Substitutions in a minibinder against Hcp

The target is Hcp, the tube protein of the bacterial type VI secretion system.

Target sequence: MALNAYMRLTGQTQGEIKGSVTQAGREDSIMVVEFHHEVESPVDAASGLPTGKRQHKPLVVTKEIDKSTPLLLNALTNNENITEMELRFWQPSRSGQEIQYYTIELKNARIVNIGQEMLNNQYPENMRHQVREQIAFVYQKIIWTFEDAGITAEDNWGTRSVTSSVRNSPLHRFSK

Starting binder: GDDDGLSAAERRRRRRELARRMRRINRRHPASYDREFVELVLYHYADPLRALQRILAVMEANVQ

Structure prediction before any mutation:
Amino acid sequence: MALNAYMRLTGQTQGEIKGSVTQAGREDSIMVVEFHHEVESPVDAASGLPTGKRQHKPLVVTKEIDKSTPLLLNALTNNENITEMELRFWQPSRSGQEIQYYTIELKNARIVNIGQEMLNNQYPENMRHQVREQIAFVYQKIIWTFEDAGITAEDNWGTRSVTSSVRNSPLHRFSK
Amino acid sequence: GDDDGLSAAERRRRRRELARRMRRINRRHPASYDREFVELVLYHYADPLRALQRILAVMEANVQ
Repeated sequence: MALNAYMRLTGQTQGEIKGSVTQAGREDSIMVVEFHHEVESPVDAASGLPTGKRQHKPLVVTKEIDKSTPLLLNALTNNENITEMELRFWQPSRSGQEIQYYTIELKNARIVNIGQEMLNNQYPENMRHQVREQIAFVYQKIIWTFEDAGITAEDNWGTRSVTSSVRNSPLHRFSK
Repeated sequence: GDDDGLSAAERRRRRRELARRMRRINRRHPASYDREFVELVLYHYADPLRALQRILAVMEANVQ
């Protein structure tokens, strides 16, 4: 049984962007009902050989509208650096207590898209669903932690990117 | 292979067009250009056209 995830984040100009969660131990977090993220090792389609560079896709969360929504829209429209974002995943223990077992952290992220939708409420199966939004993040650094054993991994575009130290504008890459 | 229905030449023309728009916005509104943001988008979007479109959408939102 998958439980909700809970997100916290800090904007460089707005400070903590608080959500509407009131549950003890998770106060002011943002409740997340859907999560999608991919990291792949692409291969050259012509040769079938690895390209040697991991491809990080944007990290996307789905949440219901709450008090964080206008602040997240501010962050998008002002291109605000999200200095830190944390996504905590919970599961039930054998005793029935909820335990945090998995954590994703983003460092120096930016919101690149917010899509809002309401399901067609003329169908009974949809009538109880609130308006939802999807938030897409790009990031400089990501950290994955499996909490039980304290096992962590991280990845950082600055360690492998050939474009990170180029003194030319990124616009140069589009002139060819 | 599959493509987006555009020839390679058409993709190059559209890419150059979007790059020209981005340079024009940068010239007129230098504060709207954020090099770190552009590099992050380019890192996360493998398709250059998608990356430029996303960058422009944010840059244009930052301009009054």

All structures here, and all verdicts on whether binding rises, falls or holds, are computed rather than measured.

1. The starting binder has no reliably modelled position on Hcp, so the contacts of its loop residue D34 and helix 2 residues E39 and Y45 are unknown. Do D34A, E39P and Y45F make it stick better? No, predicted binding is worse, and the starting design stays. The mutant cannot be placed either, so contacts offer no explanation, though proline may disturb helix 2.

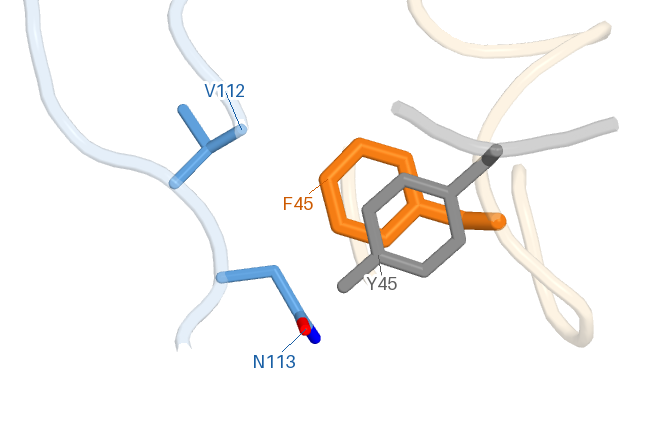
Y45F near target V112 and N113, with the old binder laid onto the new pose (old side chain gray, new one orange, target residues blue). Throughout, dashed lines are the polar contacts of just the one model drawn; the description keeps to bonds found in a majority of the models.

2. Binder V41, in helix 2, likewise has no known contacts. Is the V41T mutant likely to gain or lose affinity? It is predicted to gain, and becomes the best design so far. The binder now takes a definite position, with T41 grazing target V112 and V138. Threonine keeps valine's branched shape and adds a hydroxyl, but such light contact does not explain the gain.

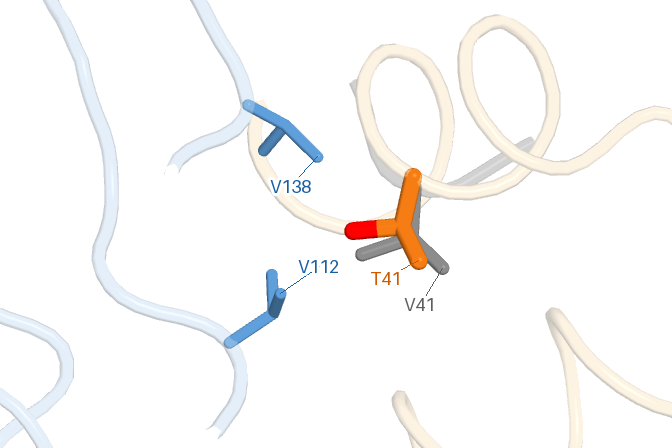
V41T with target V112 and V138.

3. Binder loop residue S32 makes no lasting contact with Hcp. Suppose S32L is introduced: what happens to binding? It is expected to weaken, so serine stays. Leucine finds no partner either. Binder D34 gains a hydrogen bond to target N79 and binder H44 meets target K57, but binder R16 leaves target S175 and K176, and binder R23 loses its hydrogen bond to the target's L171 backbone. These losses may outweigh the gains.

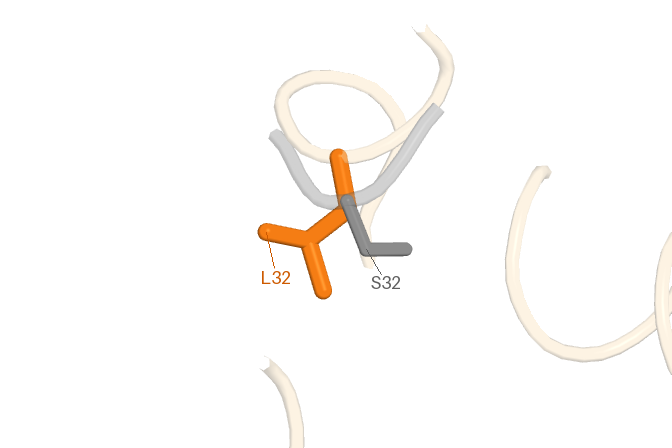
S32L, with no target residue close enough to draw.

4. In binder helix 2, E39 touches target P170 and forms a salt bridge with R173. Binder L40 rests against target V138, Y139, Q140 and W157, and binder Y45 against target P58 and V112. What consequence do E39Q, L40V and Y45P have? Predicted binding becomes much weaker, and the mutant is dropped. No dependable binding mode remains. The lost charge, the shorter hydrophobic side chain and a helix-breaking proline could each contribute.

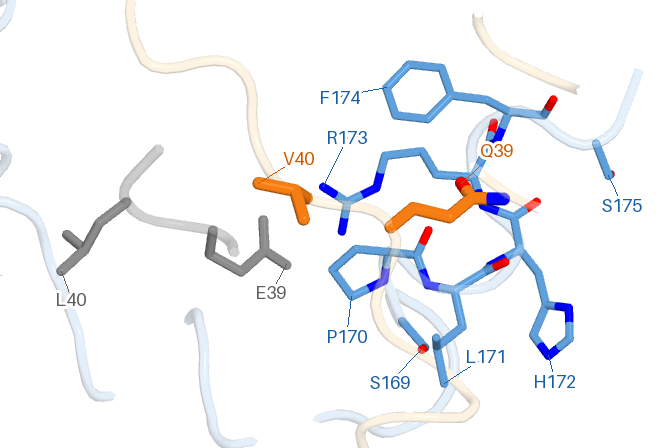
L40V and E39Q laid onto the earlier pose, with target residues S169 through S175.

5. In binder helix 1, R16 touches target S175 and K176, and N26 touches target L171. Binder H44, in helix 2, contacts target H56, P58, V138 and Y139 and hydrogen-bonds to the Y139 backbone. Would a mutant with R16L, N26P and H44Y lose grip? Yes, its modelled grip loosens greatly, and it is set aside. Its placement becomes uncertain. Proline may distort helix 1, or tyrosine may crowd the histidine's site, but the effects cannot be separated.

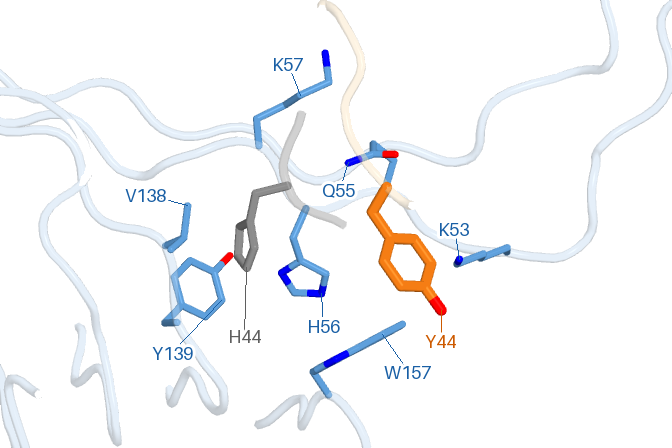
H44Y laid onto the earlier pose, with target residues including H56, V138 and Y139.

6. Binder R15 (helix 1) touches target F174, L40 (helix 2) covers the target patch around V138 and W157, and R54 (helix 3) touches target N113. Is the mutant with R15I, L40I and R54K an improvement over the best design so far? No, it is a large predicted step backward and is not kept. Its contacts cannot be assigned. Even conservative swaps alter branching or reach, though no single substitution can be blamed.

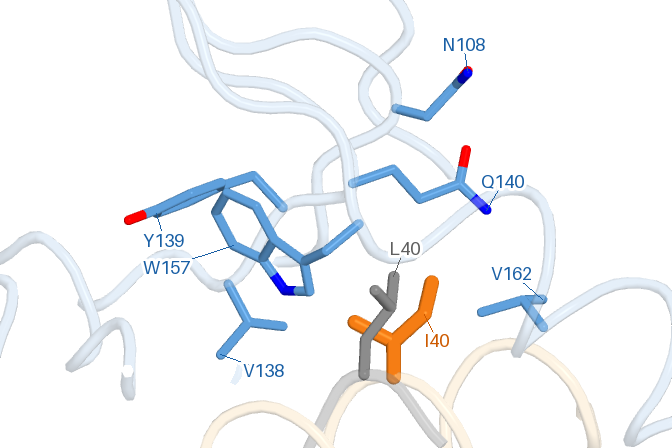
L40I with target residues including V138, Y139, Q140 and W157.

7. Binder L42, in helix 2, lies against target P170 and F174. Does L42D make the binder stick better? No, computed binding is far worse, so leucine stays. The binder no longer settles in a clear position, probably because burying a charged aspartate against nonpolar rings is costly.

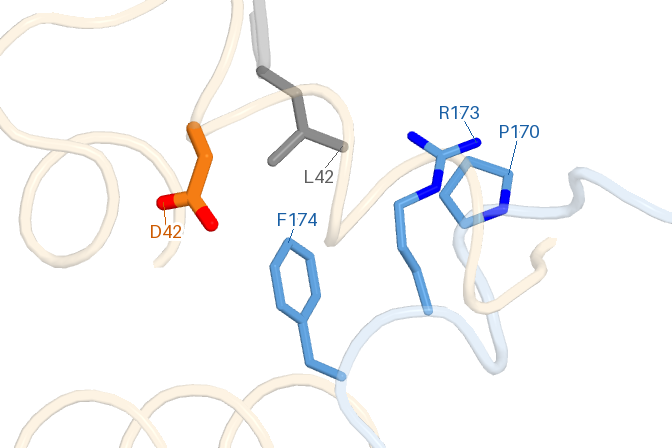
L42D laid onto the earlier pose, with target P170, R173 and F174.

8. Binder V58, in helix 3, contacts target N79 and V112. Is the V58A mutant likely to gain or lose affinity? It is predicted to lose a great deal and is discarded. No trustworthy complex emerges. In the current arrangement, alanine is probably too short to preserve valine's contacts.

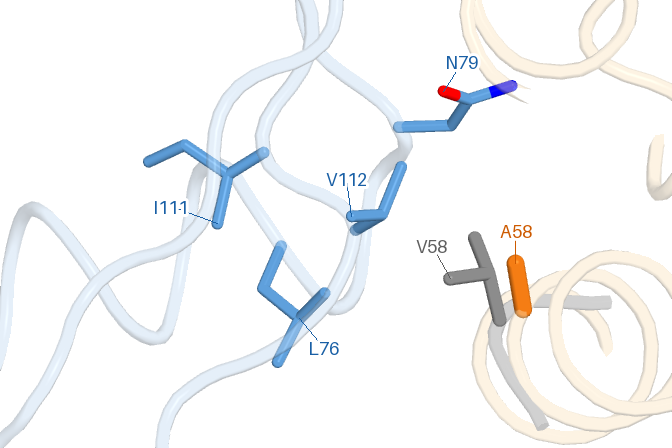
V58A laid onto the earlier pose, with target L76, N79, I111 and V112.

9. Binder A8, in helix 1, has no regular partner on Hcp. Suppose A8P is introduced: what happens to binding? Little change is predicted, and alanine is retained. P8 also stays off the target, while binder H44 picks up target K57. Proline is probably tolerated because it sits near the start of the helix, where its missing backbone NH matters little.

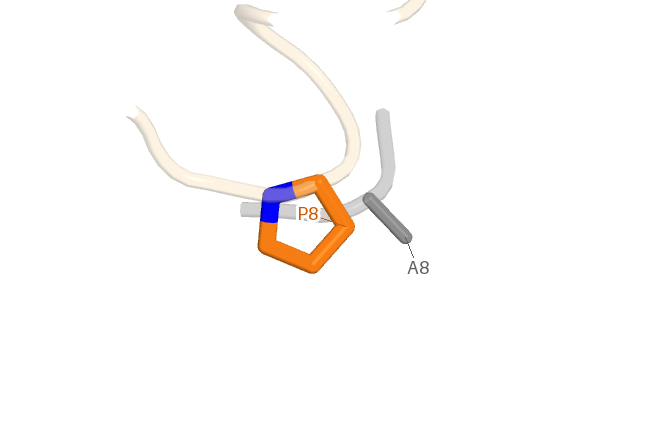
A8P, with no target residue close enough to draw.

10. Binder R15 touches target F174, binder T41 grazes target V112 and V138, and binder V58 meets target N79 and V112. What consequence do R15F, T41V and V58A, one in each helix, have? Modelled binding becomes much weaker, and none is kept. The binder loses its defined position. This fits the single mutants, since T41V undoes a helpful substitution and V58A alone harms this design. The part played by R15F is unknown.

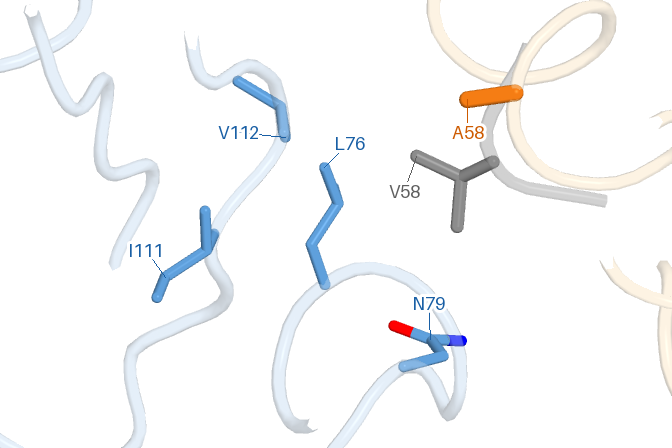
V58A laid onto the earlier pose, near target L76, N79, I111 and V112.

11. Binder L40 and Y45 cover the target surface that includes P58, V112, V138 and W157, while L52, in binder helix 3, touches target F174. Would a mutant with L40E, Y45R and L52I lose grip? Yes, its predicted grip loosens sharply, and it is dropped. It cannot be placed reliably. Putting charges on a largely nonpolar surface is a plausible cause, though L52I may contribute.

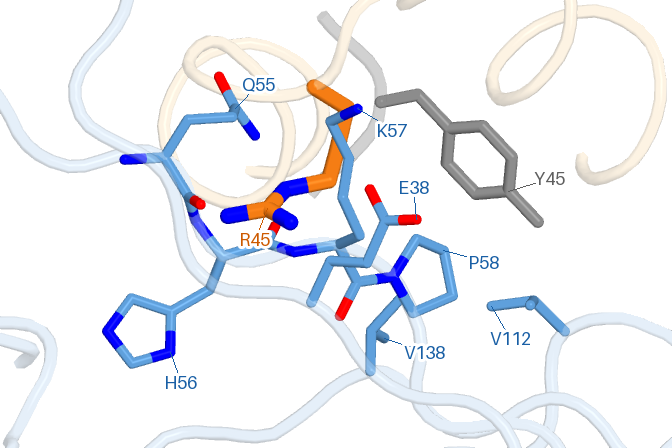
Y45R laid onto the earlier pose, with target residues including K57, P58, V112 and V138.

12. Binder N26 (helix 1) touches target L171, P48 (a loop) touches target F174, and N62 (helix 3) brushes target T77 and N78. Is the mutant with N26S, P48Y and N62R an improvement? Yes, a large predicted one, and it becomes the best design so far. The binder shifts: S26 has no lasting contact, Y48 lies against target K57 and P58, and R62 touches target T77 and hydrogen-bonds to its backbone. The binder's S32 backbone and D34 gain hydrogen bonds to target N79, and its Y43 meets target Q55. Binder R16 and M22 release the target's C-terminal stretch. The new seating may explain the gain, but no one substitution can take the credit.

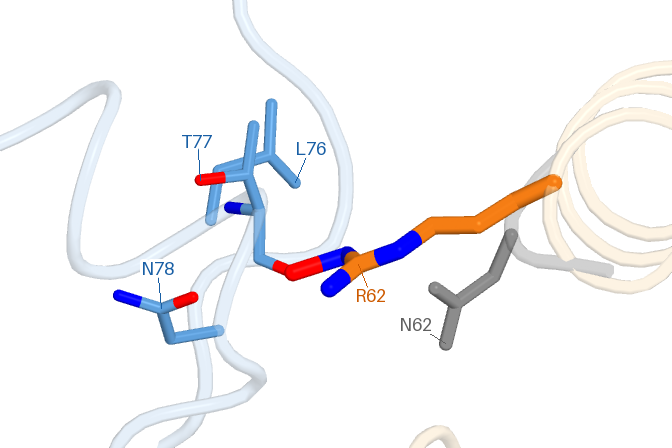
N62R with target L76, T77 and N78, the old binder laid onto the new pose.

13. Binder E39, in helix 2, now only brushes target W157. Does E39F make the binder stick better? No, predicted binding is far worse, so glutamate stays. Pairing aromatic rings sounds attractive, yet the mutant has no clear binding mode. The light original contact does not explain this; perhaps the bulky ring fits poorly.

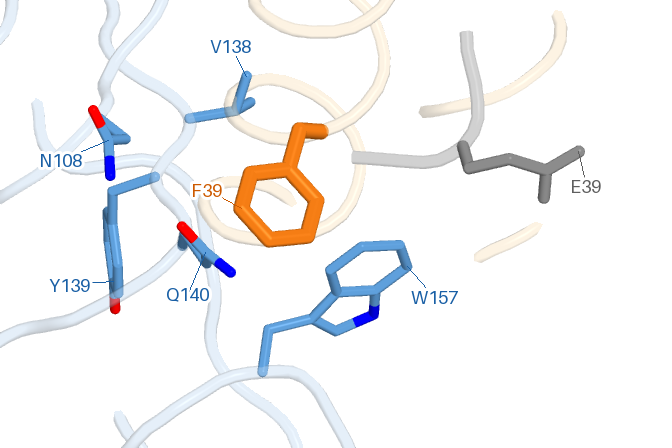
E39F laid onto the earlier pose, with target residues including Q140 and W157.

14. Binder Y45, in helix 2, rests on target P58, V112 and V138. Is the Y45H mutant likely to gain or lose affinity? It is expected to lose, and tyrosine stays. H45 keeps only P58, although binder Y33 and I55 gain contacts with target N79 and V112, respectively. The smaller, more polar ring probably covers the valines less well.

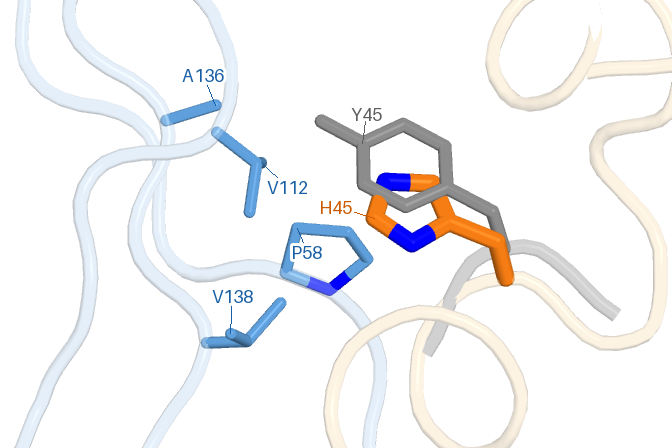
Y45H with target P58, V112, A136 and V138.

15. Binder loop residue D34 hydrogen-bonds to target N79 and forms a salt bridge with R110. In binder helix 2, E39 brushes target W157, while H44 contacts target H56, K57, P58, V138 and Y139, hydrogen-bonding to the Y139 backbone. Suppose D34S, E39L and H44M are introduced: what happens to binding? It is predicted to weaken greatly, and the mutant is set aside. Its contacts are unresolved. Losing the salt bridge and the histidine ring may both matter, as may replacing glutamate.

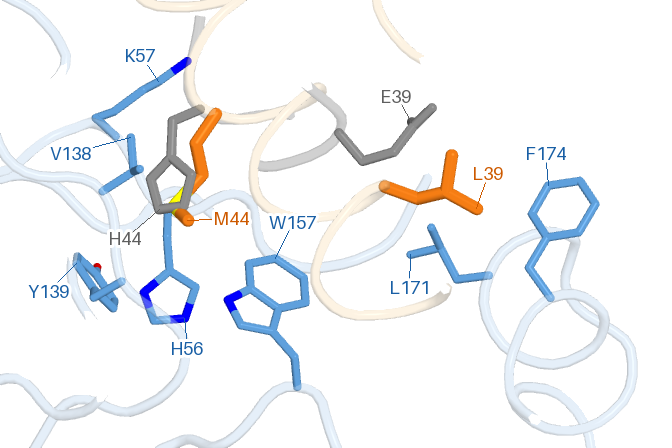
H44M and E39L with target residues including H56, K57, Y139 and W157.

16. Binder R15 (helix 1), L49 and V58 (both helix 3) have no persistent target contacts at this stage. What consequence do R15F, L49T and V58A have? Predicted binding becomes stronger, and all three are kept. None of the new side chains engages Hcp, although binder I55 gains contact with target V112, so the cause is unclear. V58A is probably tolerable now because the shift in mutant 12 takes that position out of the interface.

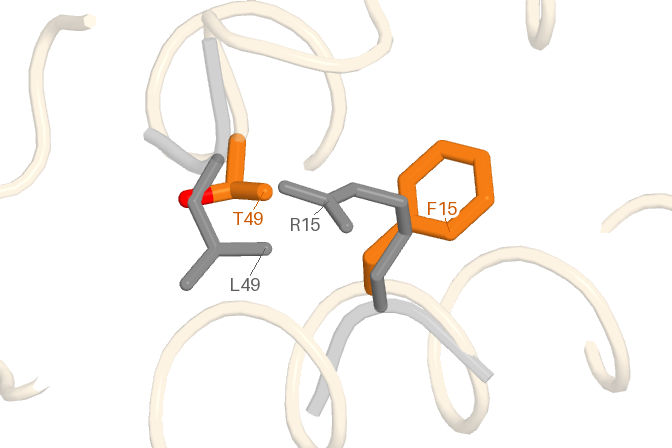
R15F and L49T, with no target residue close enough to draw.

The best design overall is mutant 16, which carries R15F, N26S, V41T, P48Y, L49T, V58A and N62R. It is predicted to bind far better than the starting design, through a confidently modelled interface.

Final binder: GDDDGLSAAERRRRFRELARRMRRISRRHPASYDREFVELTLYHYADYTRALQRILAAMEARVQ

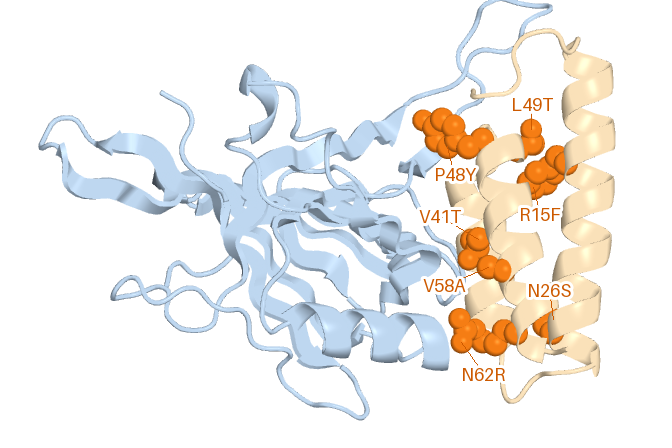
The final complex, with the target pale blue, the binder pale orange and side chains that differ from the start as orange spheres.

The predictions favor a binder that lays hydrophobic and aromatic side chains from helix 2 across Hcp's strands. Binder L40 covers target V138, Y139 and W157; H44 sits among target H56, K57, P58, V138 and Y139; and Y45 spans target P58, V112 and V138, where tyrosine outperforms histidine. Binder Y43 hydrogen-bonds to the target backbone at R54 and H56, Y48 extends the surface over target K57 and P58, and binder F37 and I55 meet target V112.

Around this core, the models favor polar partners: acidic binder D34 and E36 for target R110, binder D47 for target K57 (despite the nearby negative charge of target E40), and hydrogen bonds from binder S32 and D34 to target N79. The long side chain of binder R62 reaches target T77. Most of these roles rest on modelled contacts or combined substitutions, whereas the preference for threonine over valine at binder position 41 comes from a single change.

The predictions argue against aspartate at binder position 42, phenylalanine at 39 and leucine at 32 and, less directly, against prolines well inside helices or charges at 40 and 45. They also discourage trimming a side chain while it supports the interface, although the same substitution may be tolerated once the binder sits differently.